# Side chains at the interface of a nanobody and a plasmid stabilization protein

The target was a plasmid stabilization system protein from Rhodobacterales: MKVIITQTAEDSLEEIYRYKCEYSVAHADDFLSNIYAFTTDNLSVFPRLGRVYNPERGLFRLIYAKAFNIYYTIREQEVFVLFIIDGSISLNQELADPKVPLPEF

The starting binder was a nanobody (VHH): QVQLVESGGGMVQPGGSLRLSCAASGFTVGDSDMHWVRRAPGKGPEWVSTIYGDGGSTYYADSVKGRFTISRDNAKNTLYLQMNSLKPEDTALYYCAKISYDGDDGGYVPAYWGQGTQVTVSS

In silico complex, binder last:
Amino acid sequence: MKVIITQTAEDSLEEIYRYKCEYSVAHADDFLSNIYAFTTDNLSVFPRLGRVYNPERGLFRLIYAKAFNIYYTIREQEVFVLFIIDGSISLNQELADPKVPLPEF
Amino acid sequence: QVQLVESGGGMVQPGGSLRLSCAASGFTVGDSDMHWVRRAPGKGPEWVSTIYGDGGSTYYADSVKGRFTISRDNAKNTLYLQMNSLKPEDTALYYCAKISYDGDDGGYVPAYWGQGTQVTVSS
Repeated sequence: MKVIITQTAEDSLEEIYRYKCEYSVAHADDFLSNIYAFTTDNLSVFPRLGRVYNPERGLFRLIYAKAFNIYYTIREQEVFVLFIIDGSISLNQELADPKVPLPEF
Repeated sequence: QVQLVESGGGMVQPGGSLRLSCAASGFTVGDSDMHWVRRAPGKGPEWVSTIYGDGGSTYYADSVKGRFTISRDNAKNTLYLQMNSLKPEDTALYYCAKISYDGDDGGYVPAYWGQGTQVTVSS
């Protein structure tokens, strides 16, 4: 199954990358490479690996390394990764609220 | 140690039916998310179906919806794939897989696969 990393997911991942660079650029580069591979390799073969997060919105959540929430949806036989959020820094219930719009992709 | 053994493959005519079995040991099928994945000649792995351990919800790739049914028998610790109305496009090596995700900080989610069972749909 094709995995599409949307612009909003790229933006949210860049935000994580920037703050990790404050500690170590080498570790930030490894993190970026590893989470991309983890997301694309697993979801292309196991699109249902993530748990249903919001069934009304068709949202799934896959947690990477205990802390990084990968939010995605499945449409027309493709996986769309919408956000990658560092859950260790902030708990945001916005994506669970059916009144909050999802990004267009 | 986790072990998965697929069986029930074979040659069948278009429109025919097969039931694949995946005998599991080293874990409880009913407690795990279980998957069927197939690999057609010259192609990469293609997701077919999933059954979740909690609640037993089932999901299917669009290409097999209405024709294939995933199920399990927890007393026999066995996963099944009932395949009806088979098409030549269903020709593939079929694998069952256990992949358990717990968010561990190791970053790698171990996946366990069987050896696969061949399904050939040909007139």

Numbering runs sequentially along each chain, not by an antibody scheme. All structures and binding effects here were computed rather than measured.

The target's site combined a hydrophobic patch (F38, V45, F46, L49, L62) with the basic residues R48, R51 and K66. The binder's CDR3 covered much of the patch and hydrogen-bonded to the backbone of target I63 and K66. CDR1 and CDR2 met the arginines, while framework residues rested against target V45 through R48.

Each candidate was made from, and compared with, the best design so far, called the reference.

## 1. Y59M

Binder Y59, in CDR2, lay against target R48. The swap to methionine was predicted to be a strongly affinity-reducing change. The variant could not be placed reliably, but a flexible chain may be a poor substitute for a flat ring beside arginine.

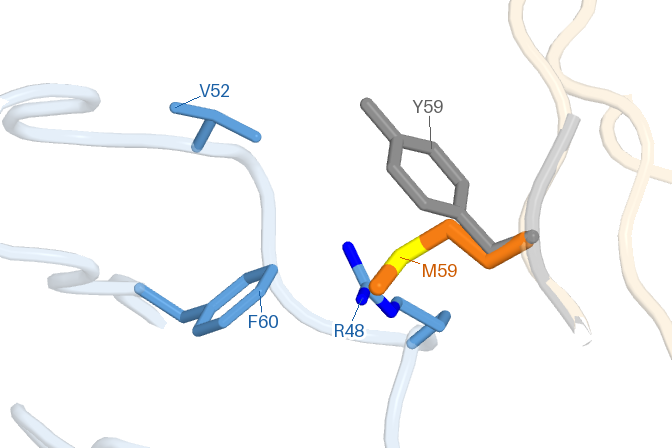
Y59M laid onto the earlier pose, with the old side chain gray, the new one orange, and target R48, V52 and F60 blue. Throughout, dashed lines are the polar contacts of just the one model drawn; the text goes by what most predictions agree on, which may be fewer bonds.

## 2. D33S/I99T/G107Y

In CDR1, D33 formed a salt bridge with target R51. In CDR3, I99 touched target F46 and L49, and G107 grazed target F38 and Y64. Modelled binding was weaker than the reference's, with no dependable pose. Losing the charge pair or putting a hydroxyl on the hydrophobic patch could have hurt, but no swap was isolated.

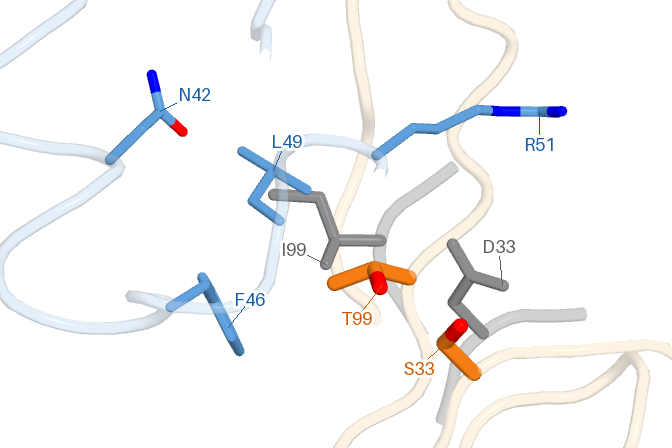
I99T and D33S with target N42, F46, L49 and R51.

## 3. I99V/G103P/G106D

Within CDR3, I99 sat on target F46 and L49, G103 shared a backbone hydrogen bond with target K66, and G106 had no lasting contact. Bearing these swaps, the binder was predicted to bind more strongly, and it became the reference.

V99 kept the same partners, P103 kept the hydrogen bond and added contact with target I63, and D106 stayed free. Binder Y101 lost target F38. Proline may have stiffened the loop in a useful shape, though the credit belongs to the swaps as a set.

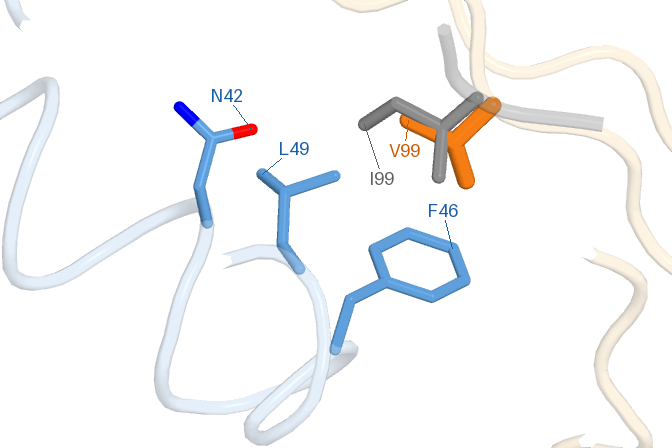
I99V with target N42, F46 and L49.

## 4. Y108T

Y108, in CDR3, had no persistent contact with the target. The variant's computed binding paralleled that of the reference, which was retained. Threonine found no partner either, suggesting that the ring had contributed little.

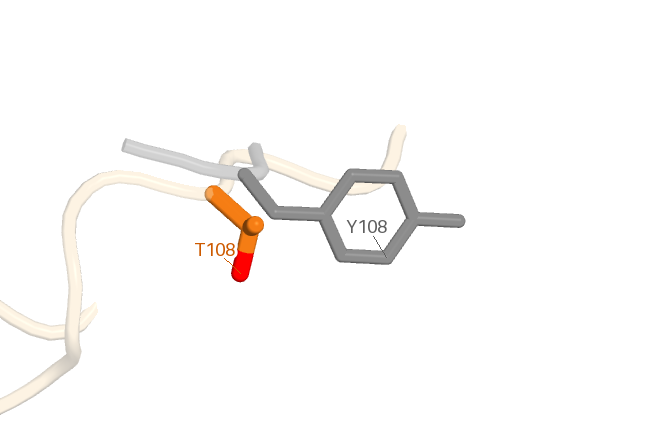
Y108T, with no target residue near enough to draw.

## 5. T50V

T50, in CDR2, rested against target R48. In a word, the prediction was better, and T50V was carried forward.

Valine still touched R48. Binder V109 gained target L49, while binder V37 and D62 lost their packing against target V45 and Q77, respectively. Replacing a hydroxyl with a methyl preserves the branched shape and may have better suited the arginine's aliphatic stem or the surrounding binder residues.

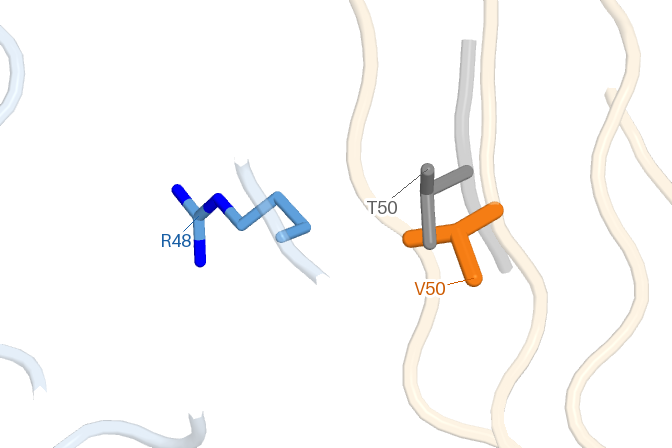
T50V beside target R48.

## 6. A111E

A111, late in CDR3, touched target F46. Glutamate was an affinity-reducing change in the model. It made no stable contact, and binder Y101 lost its hold on target L49, L62 and I63, although framework V37 and D62 gained contacts. A long, charged side chain probably fitted poorly beside the phenyl ring and disturbed the loop.

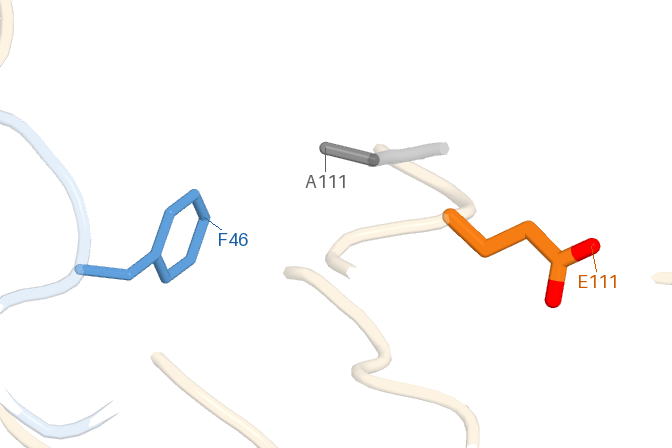
A111E beside target F46.

## 7. G107E

Binder G107 skimmed target F38, Y64 and A65. With glutamate there, predicted binding was weaker than the reference's. E107 did settle against A65, but that contact may not have repaid the cost of bringing a carboxylate to a largely nonpolar surface.

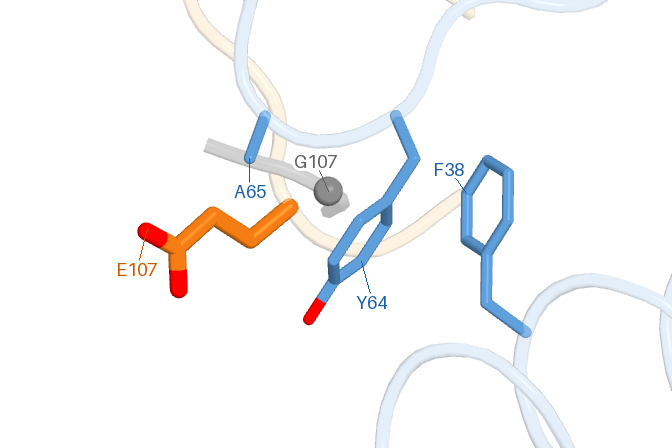
G107E with target F38, Y64 and A65.

## 8. D54S

D54, in CDR2, formed a salt bridge with target R51. Bearing serine, the binder was expected to bind with about the same strength, and the reference stood. The bridge vanished and nothing replaced it. It was probably dispensable, as solvent-exposed charge pairs often are.

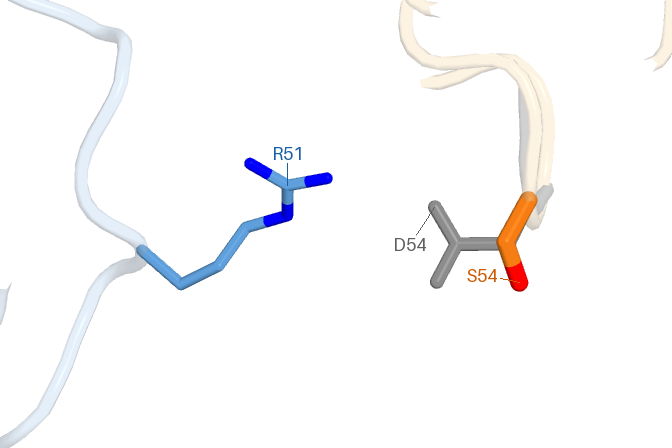
D54S beside target R51.

## 9. Y101W

Y101, in CDR3, lay on target L49 and L62 and hydrogen-bonded to the backbone of target I63. The variant's modelled binding underperformed the reference. Tryptophan kept L62 and the hydrogen bond but traded L49 for packing against I63. The larger ring apparently fitted this part of the patch less well.

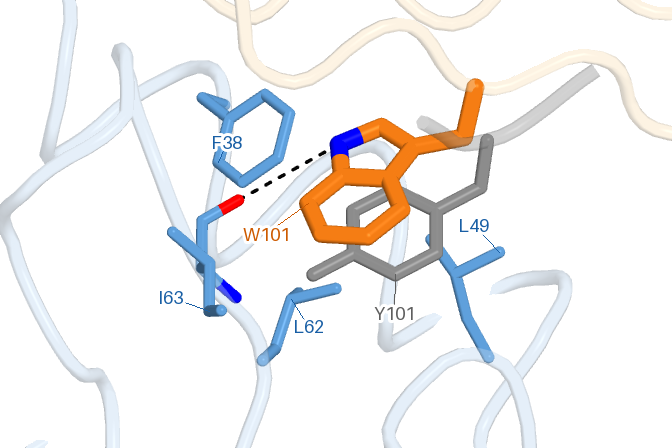
Y101W with target F38, L49, L62 and I63.

## 10. P103Q

Binder P103 touched target I63 and bonded, backbone to backbone, with target K66. The one-word prediction for glutamine was worse. Both interactions survived, so the contacts did not explain the loss. It would fit the idea that proline helped by restraining the loop.

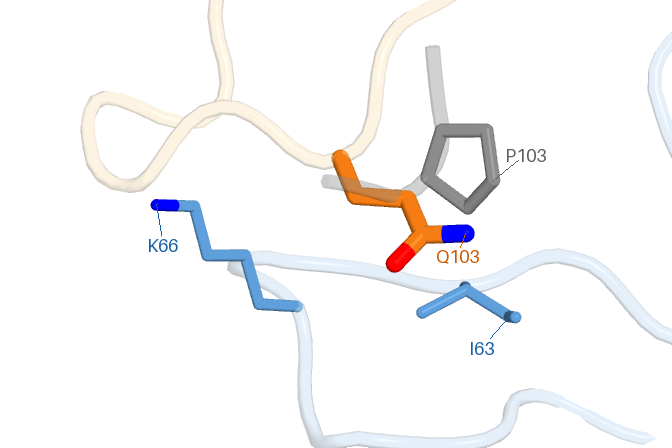
P103Q with target I63 and K66.

## 11. D33E/Y101F/A111P

Binder D33 paired with target R51, binder Y101 engaged target L49, L62 and I63, and binder A111 touched target F46. Together the swaps were predicted to reduce affinity sharply, and no trustworthy pose emerged. The longer acid, the missing hydroxyl or the new backbone constraint could each have contributed.

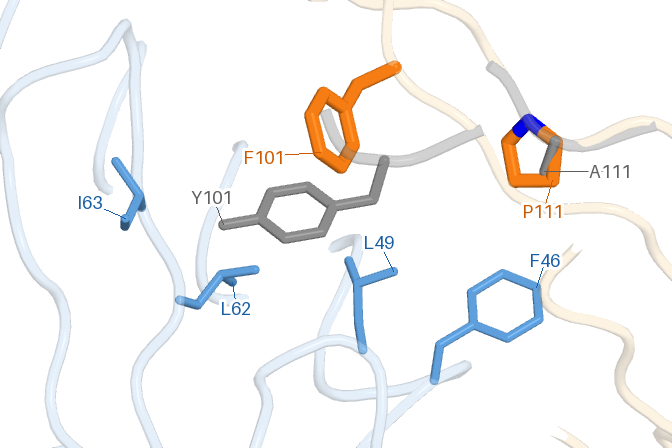
Y101F and A111P laid onto the earlier pose, with target F46, L49, L62 and I63.

## 12. S100D

S100, in CDR3, had no regular partner on the target. Computed binding was stronger with aspartate, and this candidate became the reference.

D100 had no regular partner either, and packing loosened between binder V50 and target R48 and between binder V99 and target L49. The contacts therefore did not account for the gain. Longer-range attraction to the basic site, or an effect on loop shape, was possible.

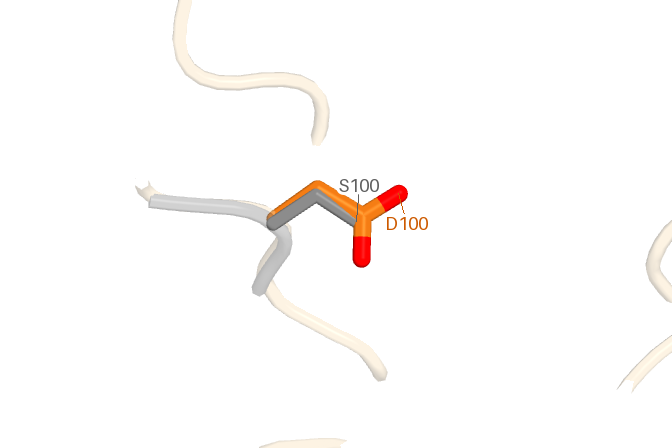
S100D, with no target residue near enough to draw.

## 13. V50G

By now, binder V50 only brushed target R48. Bearing glycine, the binder was predicted to bind far less strongly. G50 made no lasting contact, and binder V109 lost target L49. So large a penalty for so light a contact suggested that valine supported the binder's own structure, where glycine would leave a cavity and a looser strand.

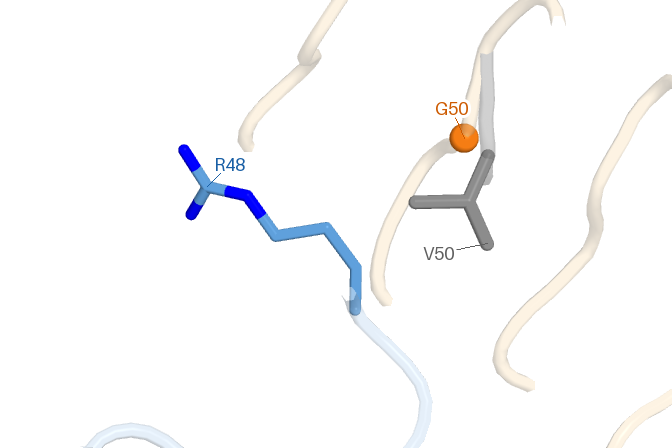
V50G beside target R48.

## 14. H35L

H35, in CDR1, lay against target F46. The variant's predicted binding fell far short of the reference's. Leucine still touched F46, but the pose shifted. Despite some new contacts elsewhere, binder A97 and V99 lost target F46, and binder Y101 lost target L49. A branched side chain in place of a flat ring may have unseated CDR3.

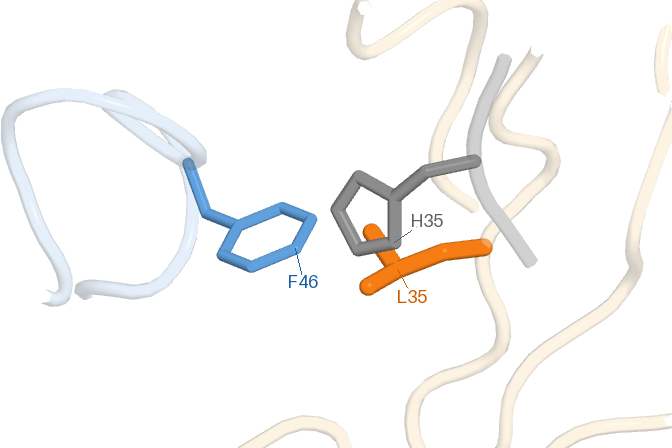
H35L beside target F46.

## 15. Y52W/G107N/A111S

Y52, in CDR2, hydrogen-bonded to the backbone of target R48 and leaned on target R51. Binder G107 grazed target F38, Y64 and A65, and binder A111 touched target F46. In brief, the prediction was much worse.

The binder adopted a different pose. W52 touched R48 without the hydrogen bond, S111 lost contact, and N107 met target L62 and I63, bonding to the latter's backbone. These new contacts apparently could not replace the original arrangement, though no single swap could be blamed.

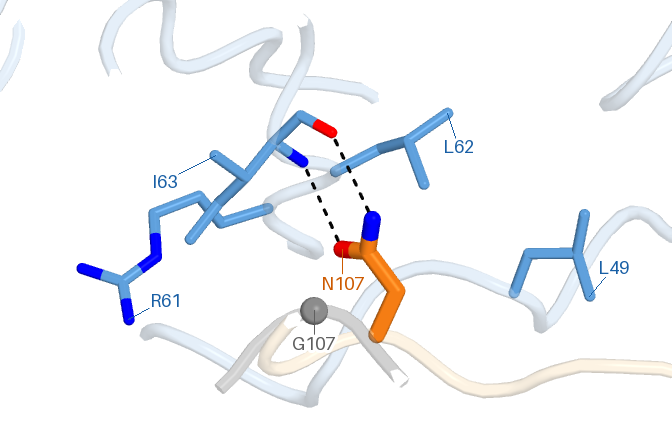
G107N, with the old binder laid onto the new pose, near target L49, R61, L62 and I63.

## 16. D104Y

D104, in CDR3, made only glancing contact with target K66. Tyrosine was computed to be roughly affinity-neutral and was not kept. Its ring lay against the lysine, perhaps exchanging a weak electrostatic attraction for packing of similar worth.

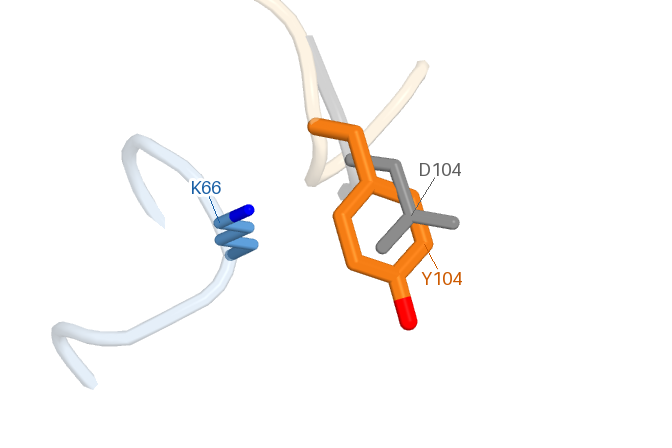
D104Y beside target K66.

## 17. V99W

Binder V99 sat on target F46. With tryptophan, modelled binding was far weaker than the reference's. W99 reached target N42, F46 and L49, and binder V37 and Y108 also gained contacts. However, binder Y101 came off target L49 and L62, and binder P103 came off target I63. The bulky indole probably propped that stretch of CDR3 away from the surface.

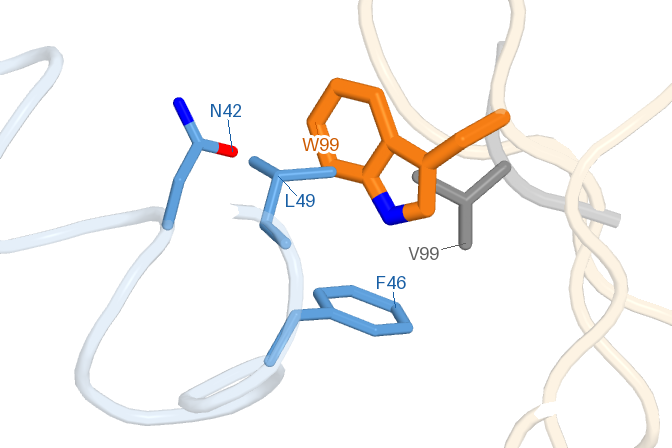
V99W with target N42, F46 and L49.

## 18. H35F/D104Q/G107V

Binder H35 touched target F46, binder D104 brushed target K66, and binder G107 skimmed target F38, Y64 and A65. Bearing all three swaps, the binder had essentially unchanged predicted strength, so the reference stayed.

F35 spanned target F46, R48 and L49, V107 met target F38 and Y64, and Q104 lay free. Elsewhere, binder V37 and V50 gained contacts, binder A97 and Y101 lost some, and binder V99 moved from target F46 to L49. Gains and losses may have cancelled. A flat ring at 35 and a nonpolar residue at 107 seemed tolerable, at least in this combination.

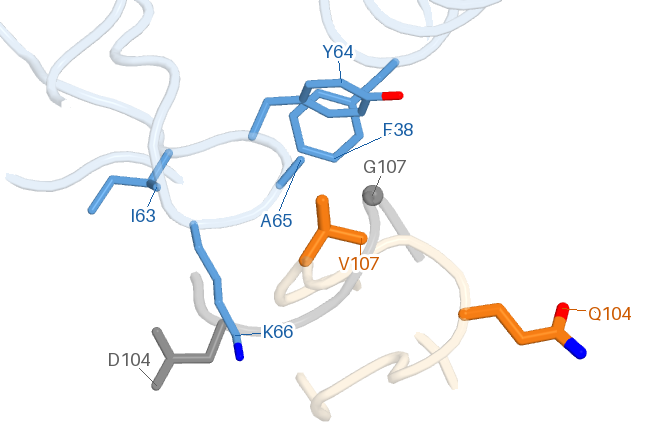
G107V and D104Q with target F38, I63, Y64, A65 and K66.

## The final design

The best design was candidate 12, carrying T50V/I99V/S100D/G103P/G106D: QVQLVESGGGMVQPGGSLRLSCAASGFTVGDSDMHWVRRAPGKGPEWVSVIYGDGGSTYYADSVKGRFTISRDNAKNTLYLQMNSLKPEDTALYYCAKVDYDPDDDGYVPAYWGQGTQVTVSS

It was predicted to bind far better than the starting nanobody, with moderate confidence in the modelled interface.

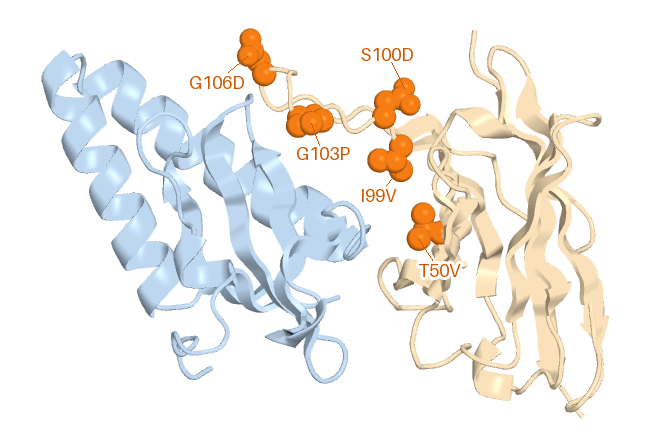
The final complex, with the target pale blue, the binder pale orange and the side chains that differ from the start as orange spheres.

## What this target wants from a binder

The predictions favored a close, uncrowded fit around target F46, supplied by binder H35, A97, V99, A111 and W113. That meant a flat ring at 35 and small nonpolar side chains at 99 and 111. Further along CDR3, they favored tyrosine at 101 against target L49 and L62, and proline at 103, with hydrogen bonds to the backbone of target I63 and K66. Binder V109, never varied, covered target F38, N42 and L49.

Near target R48, the models preferred binder Y59 and V50. Binder Y52 and the salt bridge from binder D33 to target R51 also persisted, though both were changed only alongside other swaps. Aspartate at binder position 100 was favored even without a steady contact, while positions 54, 104 and 108 tolerated the replacements tried.

The predictions argued against bulk at binder positions 99 and 101, glutamate at 107 or 111, leucine at 35, methionine at 59 and glycine at 50. Added contacts tended not to pay when they came at the expense of CDR3's seating on the hydrophobic patch.